# Shaping a minibinder for an auxin-binding protein

The target is Auxin-binding protein T92-like, from Mesangiospermae: MDCQWLIFLTALLFSATTDASHCANHGVDIVRNISEEGQDSYGIPGLSHTTVAGSLMHGLKEVEVWLQTIASGAATPIHRHSCEEIFVVVKGSGTLYLASNSDQNHPGTPQAYPIFTNSTFHIPVDDVHQVWNTNEQEDLQVLVVISRPPMKLFIYDDWFMPHTAAKLKFPIFWDEKCYQTRATKDEL

The starting design is a 64-residue minibinder: MPEPLFTDPAQFLEILERQAEYAVEDNDESADEFFAQMGARVPPDNAEVQRVYREFMARWRAAQ

Predicted structure:
Amino acid sequence: MDCQWLIFLTALLFSATTDASHCANHGVDIVRNISEEGQDSYGIPGLSHTTVAGSLMHGLKEVEVWLQTIASGAATPIHRHSCEEIFVVVKGSGTLYLASNSDQNHPGTPQAYPIFTNSTFHIPVDDVHQVWNTNEQEDLQVLVVISRPPMKLFIYDDWFMPHTAAKLKFPIFWDEKCYQTRATKDEL
Amino acid sequence: MPEPLFTDPAQFLEILERQAEYAVEDNDESADEFFAQMGARVPPDNAEVQRVYREFMARWRAAQ
């Protein structure tokens, strides 16, 4: 059972290698231009991720900030994590599916909330959620803040899977590829 | 085998200790799996980070 996650994580890291070529403009300057930062998908179809401020690359200890773009029809997994998460929708629209992680043994039928440009929402710790670009016309772009990096992420196959069966996917350091490249260079 | 990641011993120790505090605070039953997965990302040829991990895990296990 546990070996499946290690194999999955290795495969995901390998699949994301093509995006690492953009790390050359990524630096540790105090003021950075996110339009020049590298993007990574970790092999997740329809996802583009830029680490605006990361724990590995930039030394943040208590939070991370991401800019994520979700293509039309793409969605995050159904998941929970042991950190708070804040979203600001900077472009597009879509749907938040949210089930409170209350006294139930499983998430249950989620509530659906339309999300739109300039809307904001937050995910309480351990609440099971999914962000879905249900807009067939344009990308959904979100600025995301998470607490307590690295994210301990638990993935569900569906909304009725028991919480105890959710699969731990860790560690999620979205900036690890660019960090490894720069760290090797700095040691010279 | 996952790609090695943690090359800075001080940064790695800070991450481990903060996550241990959260795991105790939250009574997190996934903590042992979490720290095992972190250990799998320690470069095998970095003695300083290996020592940090071993010493941390000894303290963590003793506190359980």

The site consists mostly of target loops, which present charged residues (Lys61, Glu62, Arg148, Lys152) and nonpolar ones (Leu56, Pro149, Pro150, Phe170, Pro171, Phe173). Target strands add Phe154 and Leu168, and a helical stretch supplies Glu176, Tyr179 and Gln180. The binder meets this surface with its N-terminal loop, its first two helices and the loop connecting them.

Every structure and outcome here comes from computation, and none from experiment. Each variant carries substitutions in the binder and is compared with the template, the best design up to that point.

## Variant 1

What does A10E/Y22W/V24E/S30H do to the starting design?

Prediction: Binding is predicted to improve, and this variant becomes the template. In helix 1, Trp22 takes over from tyrosine against target Arg148, while loop residue His30 replaces serine against target Phe154. Both offer more surface, which may explain the gain. Positions 10 and 24 have no lasting target contact before or after, though their contribution cannot be separated out.

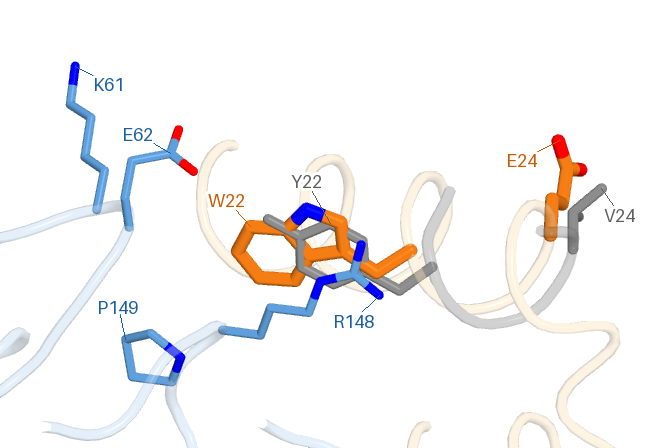
Y22W and V24E are shown with target Lys61, Glu62, Arg148 and Pro149, with old side chains gray, new ones orange and target residues blue. Each close-up shows one of several predicted models, with close polar atoms joined by dashes; the text follows the consensus of the predictions, so the two can differ.

## Variant 2

How does R18N/F34T, one substitution in each of the first two helices, fare?

Prediction: The pair is expected to enhance affinity and is carried forward. Arg18 has a salt bridge to target Glu62 but also lies near the positive target Lys61. Asn18 only grazes that lysine, perhaps relieving repulsion. Phe34 rests on target Pro150, Lys152 and Pro171, whereas the smaller Thr34 sits against Lys152 and Phe170. Binder Gln19 also reaches Phe170, while losing hydrogen bonds to target Arg148 and Lys152.

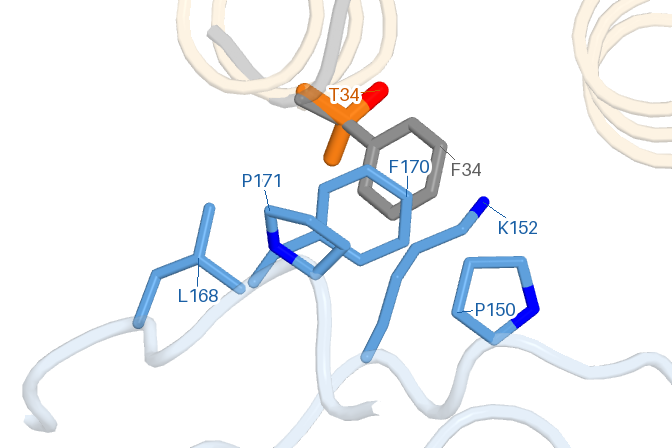
F34T is shown with target Pro150, Lys152, Leu168, Phe170 and Pro171.

## Variant 3

What follows from D26W/R41K?

Prediction: Binding is predicted to be severely impaired, so the template stays. In the template, Asp26 in helix 1 pairs with target Arg148, and Arg41 in helix 2 with target Glu176. Tryptophan cannot form a salt bridge, and lysine keeps the charge with less reach. Either could matter, but the variant has no reliable modelled placement to inspect.

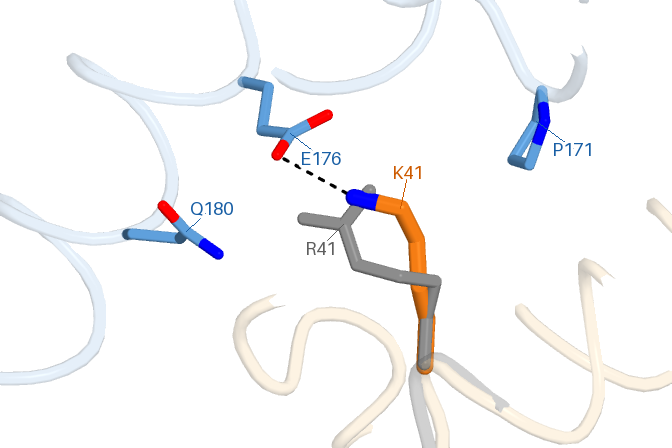
R41K is shown with target Pro171, Glu176 and Gln180.

## Variant 4

Where does N18R/E21R/H30S/V49A lead?

Prediction: It is expected to reduce affinity and is set aside. The restored Arg18 contacts target Lys61 and hydrogen-bonds to its backbone, Arg21 gains a salt bridge to target Glu62, and Ser30 trades packing on target Phe154 for a hydrogen bond to Lys152. Position 49, in helix 3, stays off the interface. Meanwhile, binder Leu5 loses target Leu56, Glu176 and Tyr179, so the lost packing may outweigh the new polar bonds.

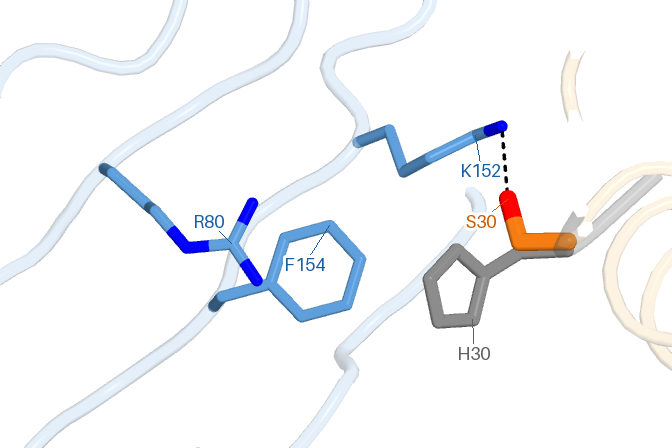
H30S is shown with target Arg80, Lys152 and Phe154.

## Variant 5

How does the complex respond to P4L/E33I/T34L?

Prediction: These substitutions are predicted to destabilize it greatly and are not kept. The binder shifts, and position 4 in the N-terminal loop exchanges a backbone hydrogen bond to target Gln180 for packing on Phe173 and Tyr179. Ile33 scarcely reaches target Leu168, which Glu33 lies against, while Leu34 keeps threonine's partners. Losing proline's rigidity may help unsettle the loop.

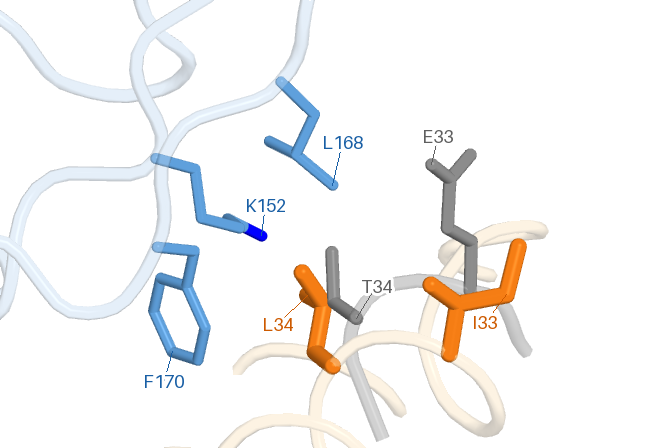
T34L and E33I are shown with target Lys152, Leu168 and Phe170.

## Variant 6

What is the effect of E3Q/D26Y/T34D?

Prediction: Affinity is expected to fall sharply, leaving the template in place. No dependable binding arrangement emerges. Gln3 removes a negative charge near target Glu176, which looks harmless. However, Tyr26 cannot keep the salt bridge to target Arg148, and Asp34 puts a charge where threonine meets target Lys152 and the nonpolar Phe170. These two are plausible causes.

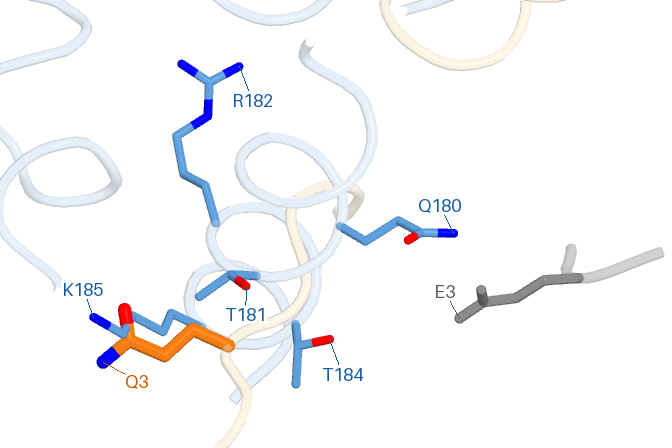
E3Q, with the variant laid onto the template's pose, is shown with target Gln180, Thr181, Arg182, Thr184 and Lys185.

## Variant 7

What happens with E14A/E21R/N27G?

Prediction: This combination is predicted to stabilize the complex and becomes the template. Ala14 gives up glutamate's salt bridge to target Lys61, while Arg21 forms one with target Glu62. Loop position 27 stays out of steady contact. Helix 1 appears to seat better: Asn18 and Gln19 gain hydrogen bonds to the backbone of target Lys61 and Pro150, respectively, and Trp22 reaches target Pro149. E21R also occurs in variant 4, so its bridge alone guarantees no gain.

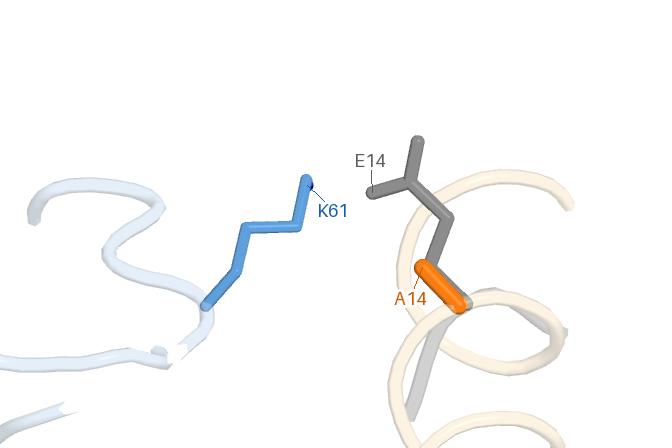
E14A is shown with target Lys61.

## Variant 8

How does E3Y/N18Q/W22N compare with the template?

Prediction: It is predicted to impair binding heavily and is dropped. Its position on the target is uncertain. Asn22 lacks the broad ring that covers target Arg148 and Pro149, and the longer Gln18 may not reproduce asparagine's hydrogen bond to the target Lys61 backbone. Tyr3 replaces a glutamate that only brushes target Gln180.

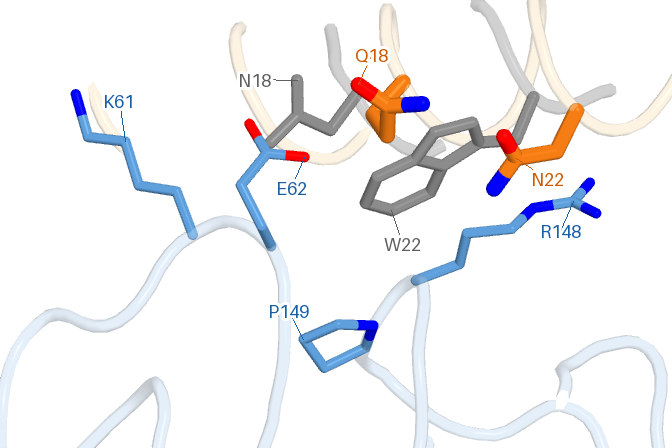
W22N and N18Q are shown with target Lys61, Glu62, Arg148 and Pro149.

## Variant 9

What comes of R21Q/A23L/Q37H?

Prediction: A large reduction in affinity is expected, and the template stands. Gln21 loses the salt bridge to target Glu62, and Leu23, like alanine, hardly meets target Lys152. His37 keeps the packing on target Phe170 and adds a hydrogen bond to its backbone, while binder Thr34 gains one to Lys152. These apparently fail to offset the lost bridge and binder Gln19's lost bonds to the backbone of target Pro149 and Pro150.

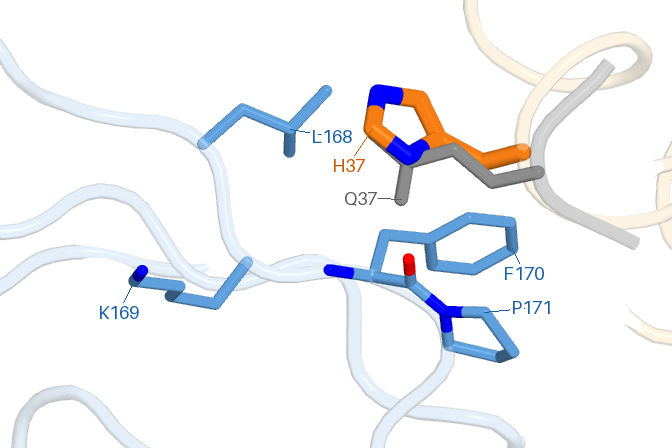
Q37H is shown with target Leu168, Lys169, Phe170 and Pro171.

## Variant 10

What does Q11F/N18D/Q19N/Q37N do?

Prediction: The complex is predicted to be strongly destabilized, so the variant is discarded. Phe11 cannot make glutamine's hydrogen bonds to target Tyr179 and the Leu56 backbone, and lies against target Cys178 instead. Asp18 lets go of target Lys61. Asn19 leaves target Pro149, Pro150 and Phe170 for Lys152, and Asn37 swaps packing on Phe170 for a bond to its backbone. The binder moves, plausibly because several anchors change together.

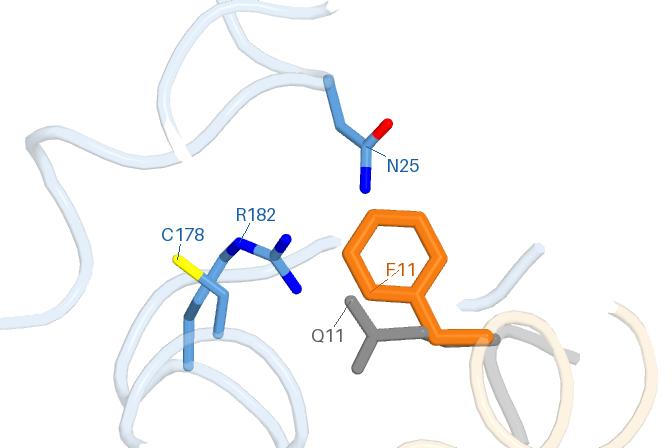
Q11F, with the old binder laid onto the new pose, is shown with target Asn25, Cys178 and Arg182.

## Variant 11

How does E3D/R41L fare?

Prediction: It is expected to reduce affinity substantially and is not adopted. Position 3 keeps its charge and its marginal contact with target Gln180. Leu41 rests on target Pro171 but abandons the salt bridge to Glu176. With so little else changed, that bridge is the likeliest explanation.

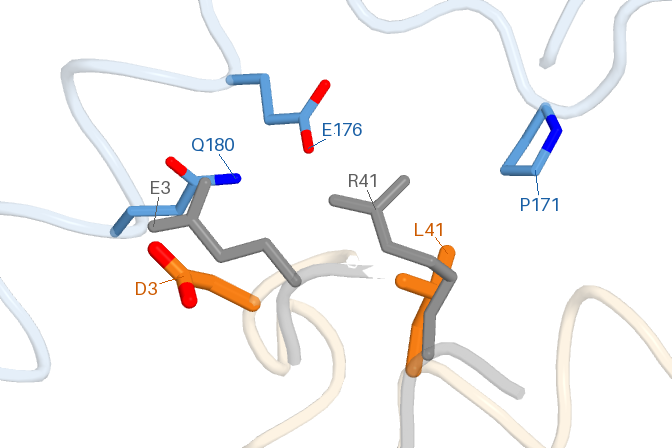
R41L and E3D are shown with target Pro171, Glu176 and Gln180.

## Variant 12

What follows from E3L/W22Q/H30I/E33F?

Prediction: Predicted binding is badly impaired, and the template is retained. The variant cannot be placed with confidence. Besides the peripheral Glu3, it replaces Trp22 on target Arg148 and Pro149, His30 on target Phe154, and Glu33 on target Leu168. Removing two rings may be costly, although no single cause can be identified.

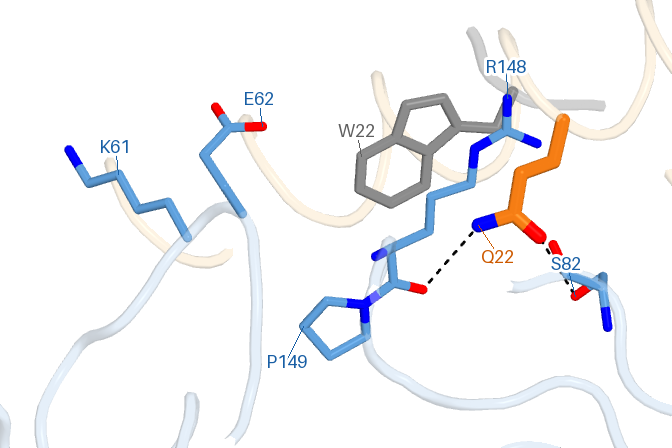
W22Q is shown with target Lys61, Glu62, Ser82, Arg148 and Pro149.

## Variant 13

What is the effect of P4T/L5Y/Q11N/E33D?

Prediction: The set is predicted to destabilize the complex severely and is rejected. No trustworthy pose results. The template's Leu5 nestles among target Leu56, Phe173, Glu176, Tyr179 and Gln180, where tyrosine may not fit, and Thr4 may loosen the same loop. Asn11 and Asp33 keep their predecessors' chemistry but are shorter, possibly falling short of target Tyr179 and Leu168, respectively.

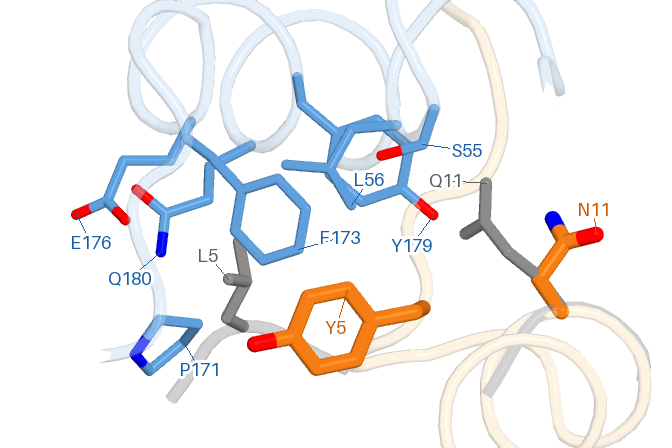
L5Y and Q11N, with the variant laid onto the template's pose, are shown with target Leu56, Phe173, Glu176, Tyr179 and Gln180.

## Variant 14

Where does E3I/E25K/Q37V lead?

Prediction: Expected affinity drops steeply, so the template is unchanged. Lys25 turns a salt bridge with target Arg148 into a meeting of positive charges, the most evident liability. Ile3 remains marginal and Val37 still lies against target Phe170, though binder Gln19 loses its bond to the target Pro150 backbone.

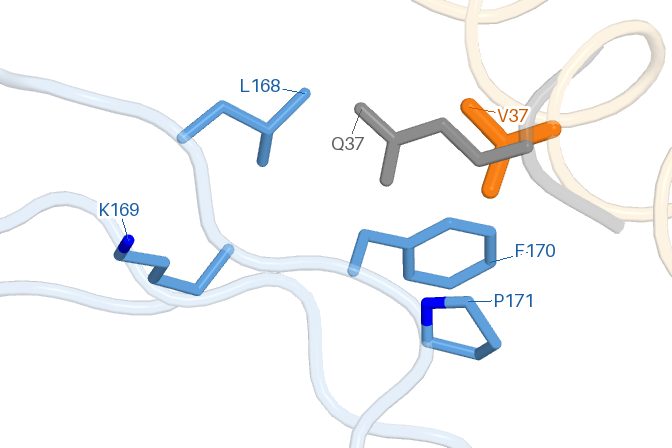
Q37V is shown with target Leu168, Lys169, Phe170 and Pro171.

## Variant 15

What happens with Q11V/W22D/T34I?

Prediction: It is predicted to impair binding and is not carried forward. Val11 forfeits the hydrogen bonds to target Leu56 and Tyr179, while Ile34 keeps threonine's contacts. Asp22 replaces ring packing with salt bridges to target Arg148 and Lys152, but binder Asp28 loses its own bridge to Lys152, and binder Gln19 loosens from target Pro149 and Pro150. The new bridges may explain why the loss is smaller than with Asn22 or Gln22, although the accompanying substitutions differ.

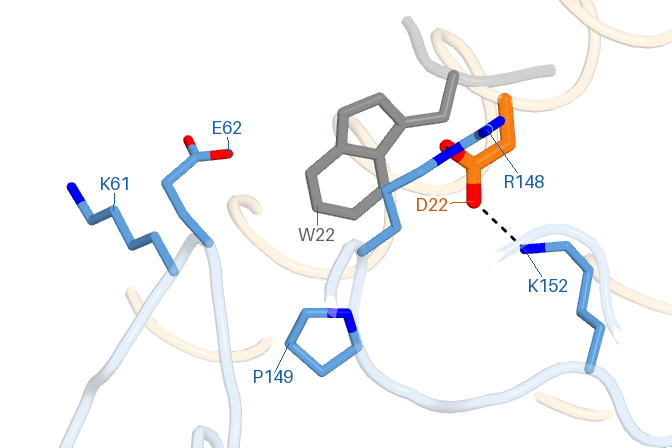
W22D is shown with target Lys61, Glu62, Arg148, Pro149 and Lys152.

## Variant 16

How does the complex respond to R21I/R41M?

Prediction: Marked destabilization is predicted, and the template holds. The salt bridges to target Glu62 and Glu176 both disappear. Ile21 finds no steady partner, and Met41 settles on target Pro171. The binder shifts, with Gln37 leaving target Phe170 and Gln19 losing its bond to target Pro150, which suggests that the arginines help hold the helices in position.

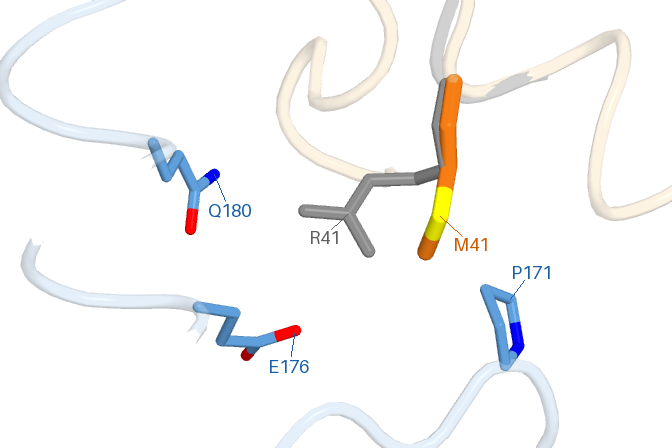
R41M is shown with target Pro171, Glu176 and Gln180.

## Variant 17

What comes of P4S/Q19E/D26Q?

Prediction: It is expected to reduce affinity greatly and is set aside. Glu19 gains salt bridges to target Arg148 and Lys152 but surrenders the backbone bonds to Pro149 and Pro150, which its charged side chain cannot donate. Gln26 loses target Arg148, and Ser4 loses the hydrogen bond to target Gln180. The binder repositions, pulling Leu5 from target Tyr179 and Gln180, and Phe6 from target Phe173. The new charge pairs apparently cannot compensate.

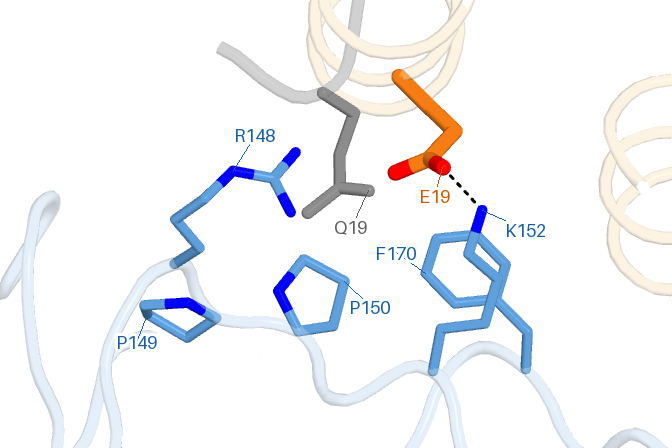
Q19E is shown with target Arg148, Pro149, Pro150, Lys152 and Phe170.

## The resulting design

The best design is variant 7, which accumulates A10E/E14A/R18N/E21R/Y22W/V24E/N27G/S30H/F34T. It is predicted to bind far better than the starting design, with a confidently modelled interface.

Its sequence is: MPEPLFTDPEQFLAILENQARWAEEDGDEHADETFAQMGARVPPDNAEVQRVYREFMARWRAAQ

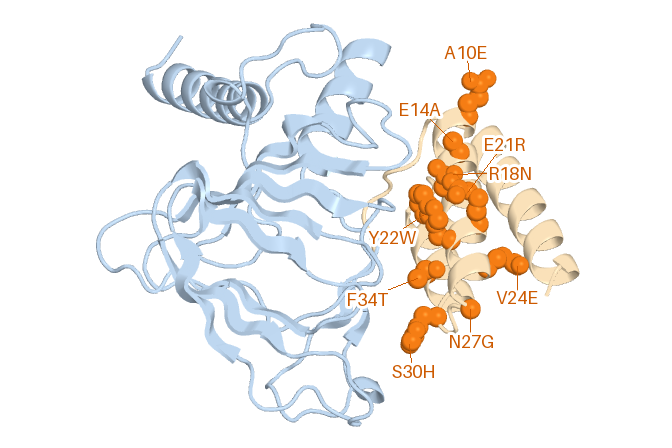
The whole final complex is shown with the target pale blue, the binder pale orange and side chains that differ from the start as orange spheres.

## What this target wants

Because substitutions come in groups, the preferences at individual positions are inferences. The predictions favor complementary charges: binder Arg21 for target Glu62, Arg41 for target Glu176, Glu25 and Asp26 for target Arg148, and Asp28 for target Lys152. They also favor neutral amides that can donate hydrogen bonds to the target backbone: binder Gln11 to Leu56, Asn18 to Lys61, and Gln19 to Pro149 and Pro150.

For packing, the favored binder keeps Pro4, Leu5 and Phe6 against the target patch around Phe173, Tyr179 and Gln180. It places rings at positions 22 and 30, over target Arg148 and Phe154, respectively. Along helix 2, Glu33 lies against target Leu168, and the small Thr34 joins Gln37 and Met38 at target Phe170.

The predictions argue against replacing the salt-bridging arginines with nonpolar residues, removing the acid at position 26, putting a positive charge at 25, shortening the glutamines at 11 and 19, or giving up the ring at 22. Here, a new contact often comes with the loss of others, so each substitution is best judged across the whole interface.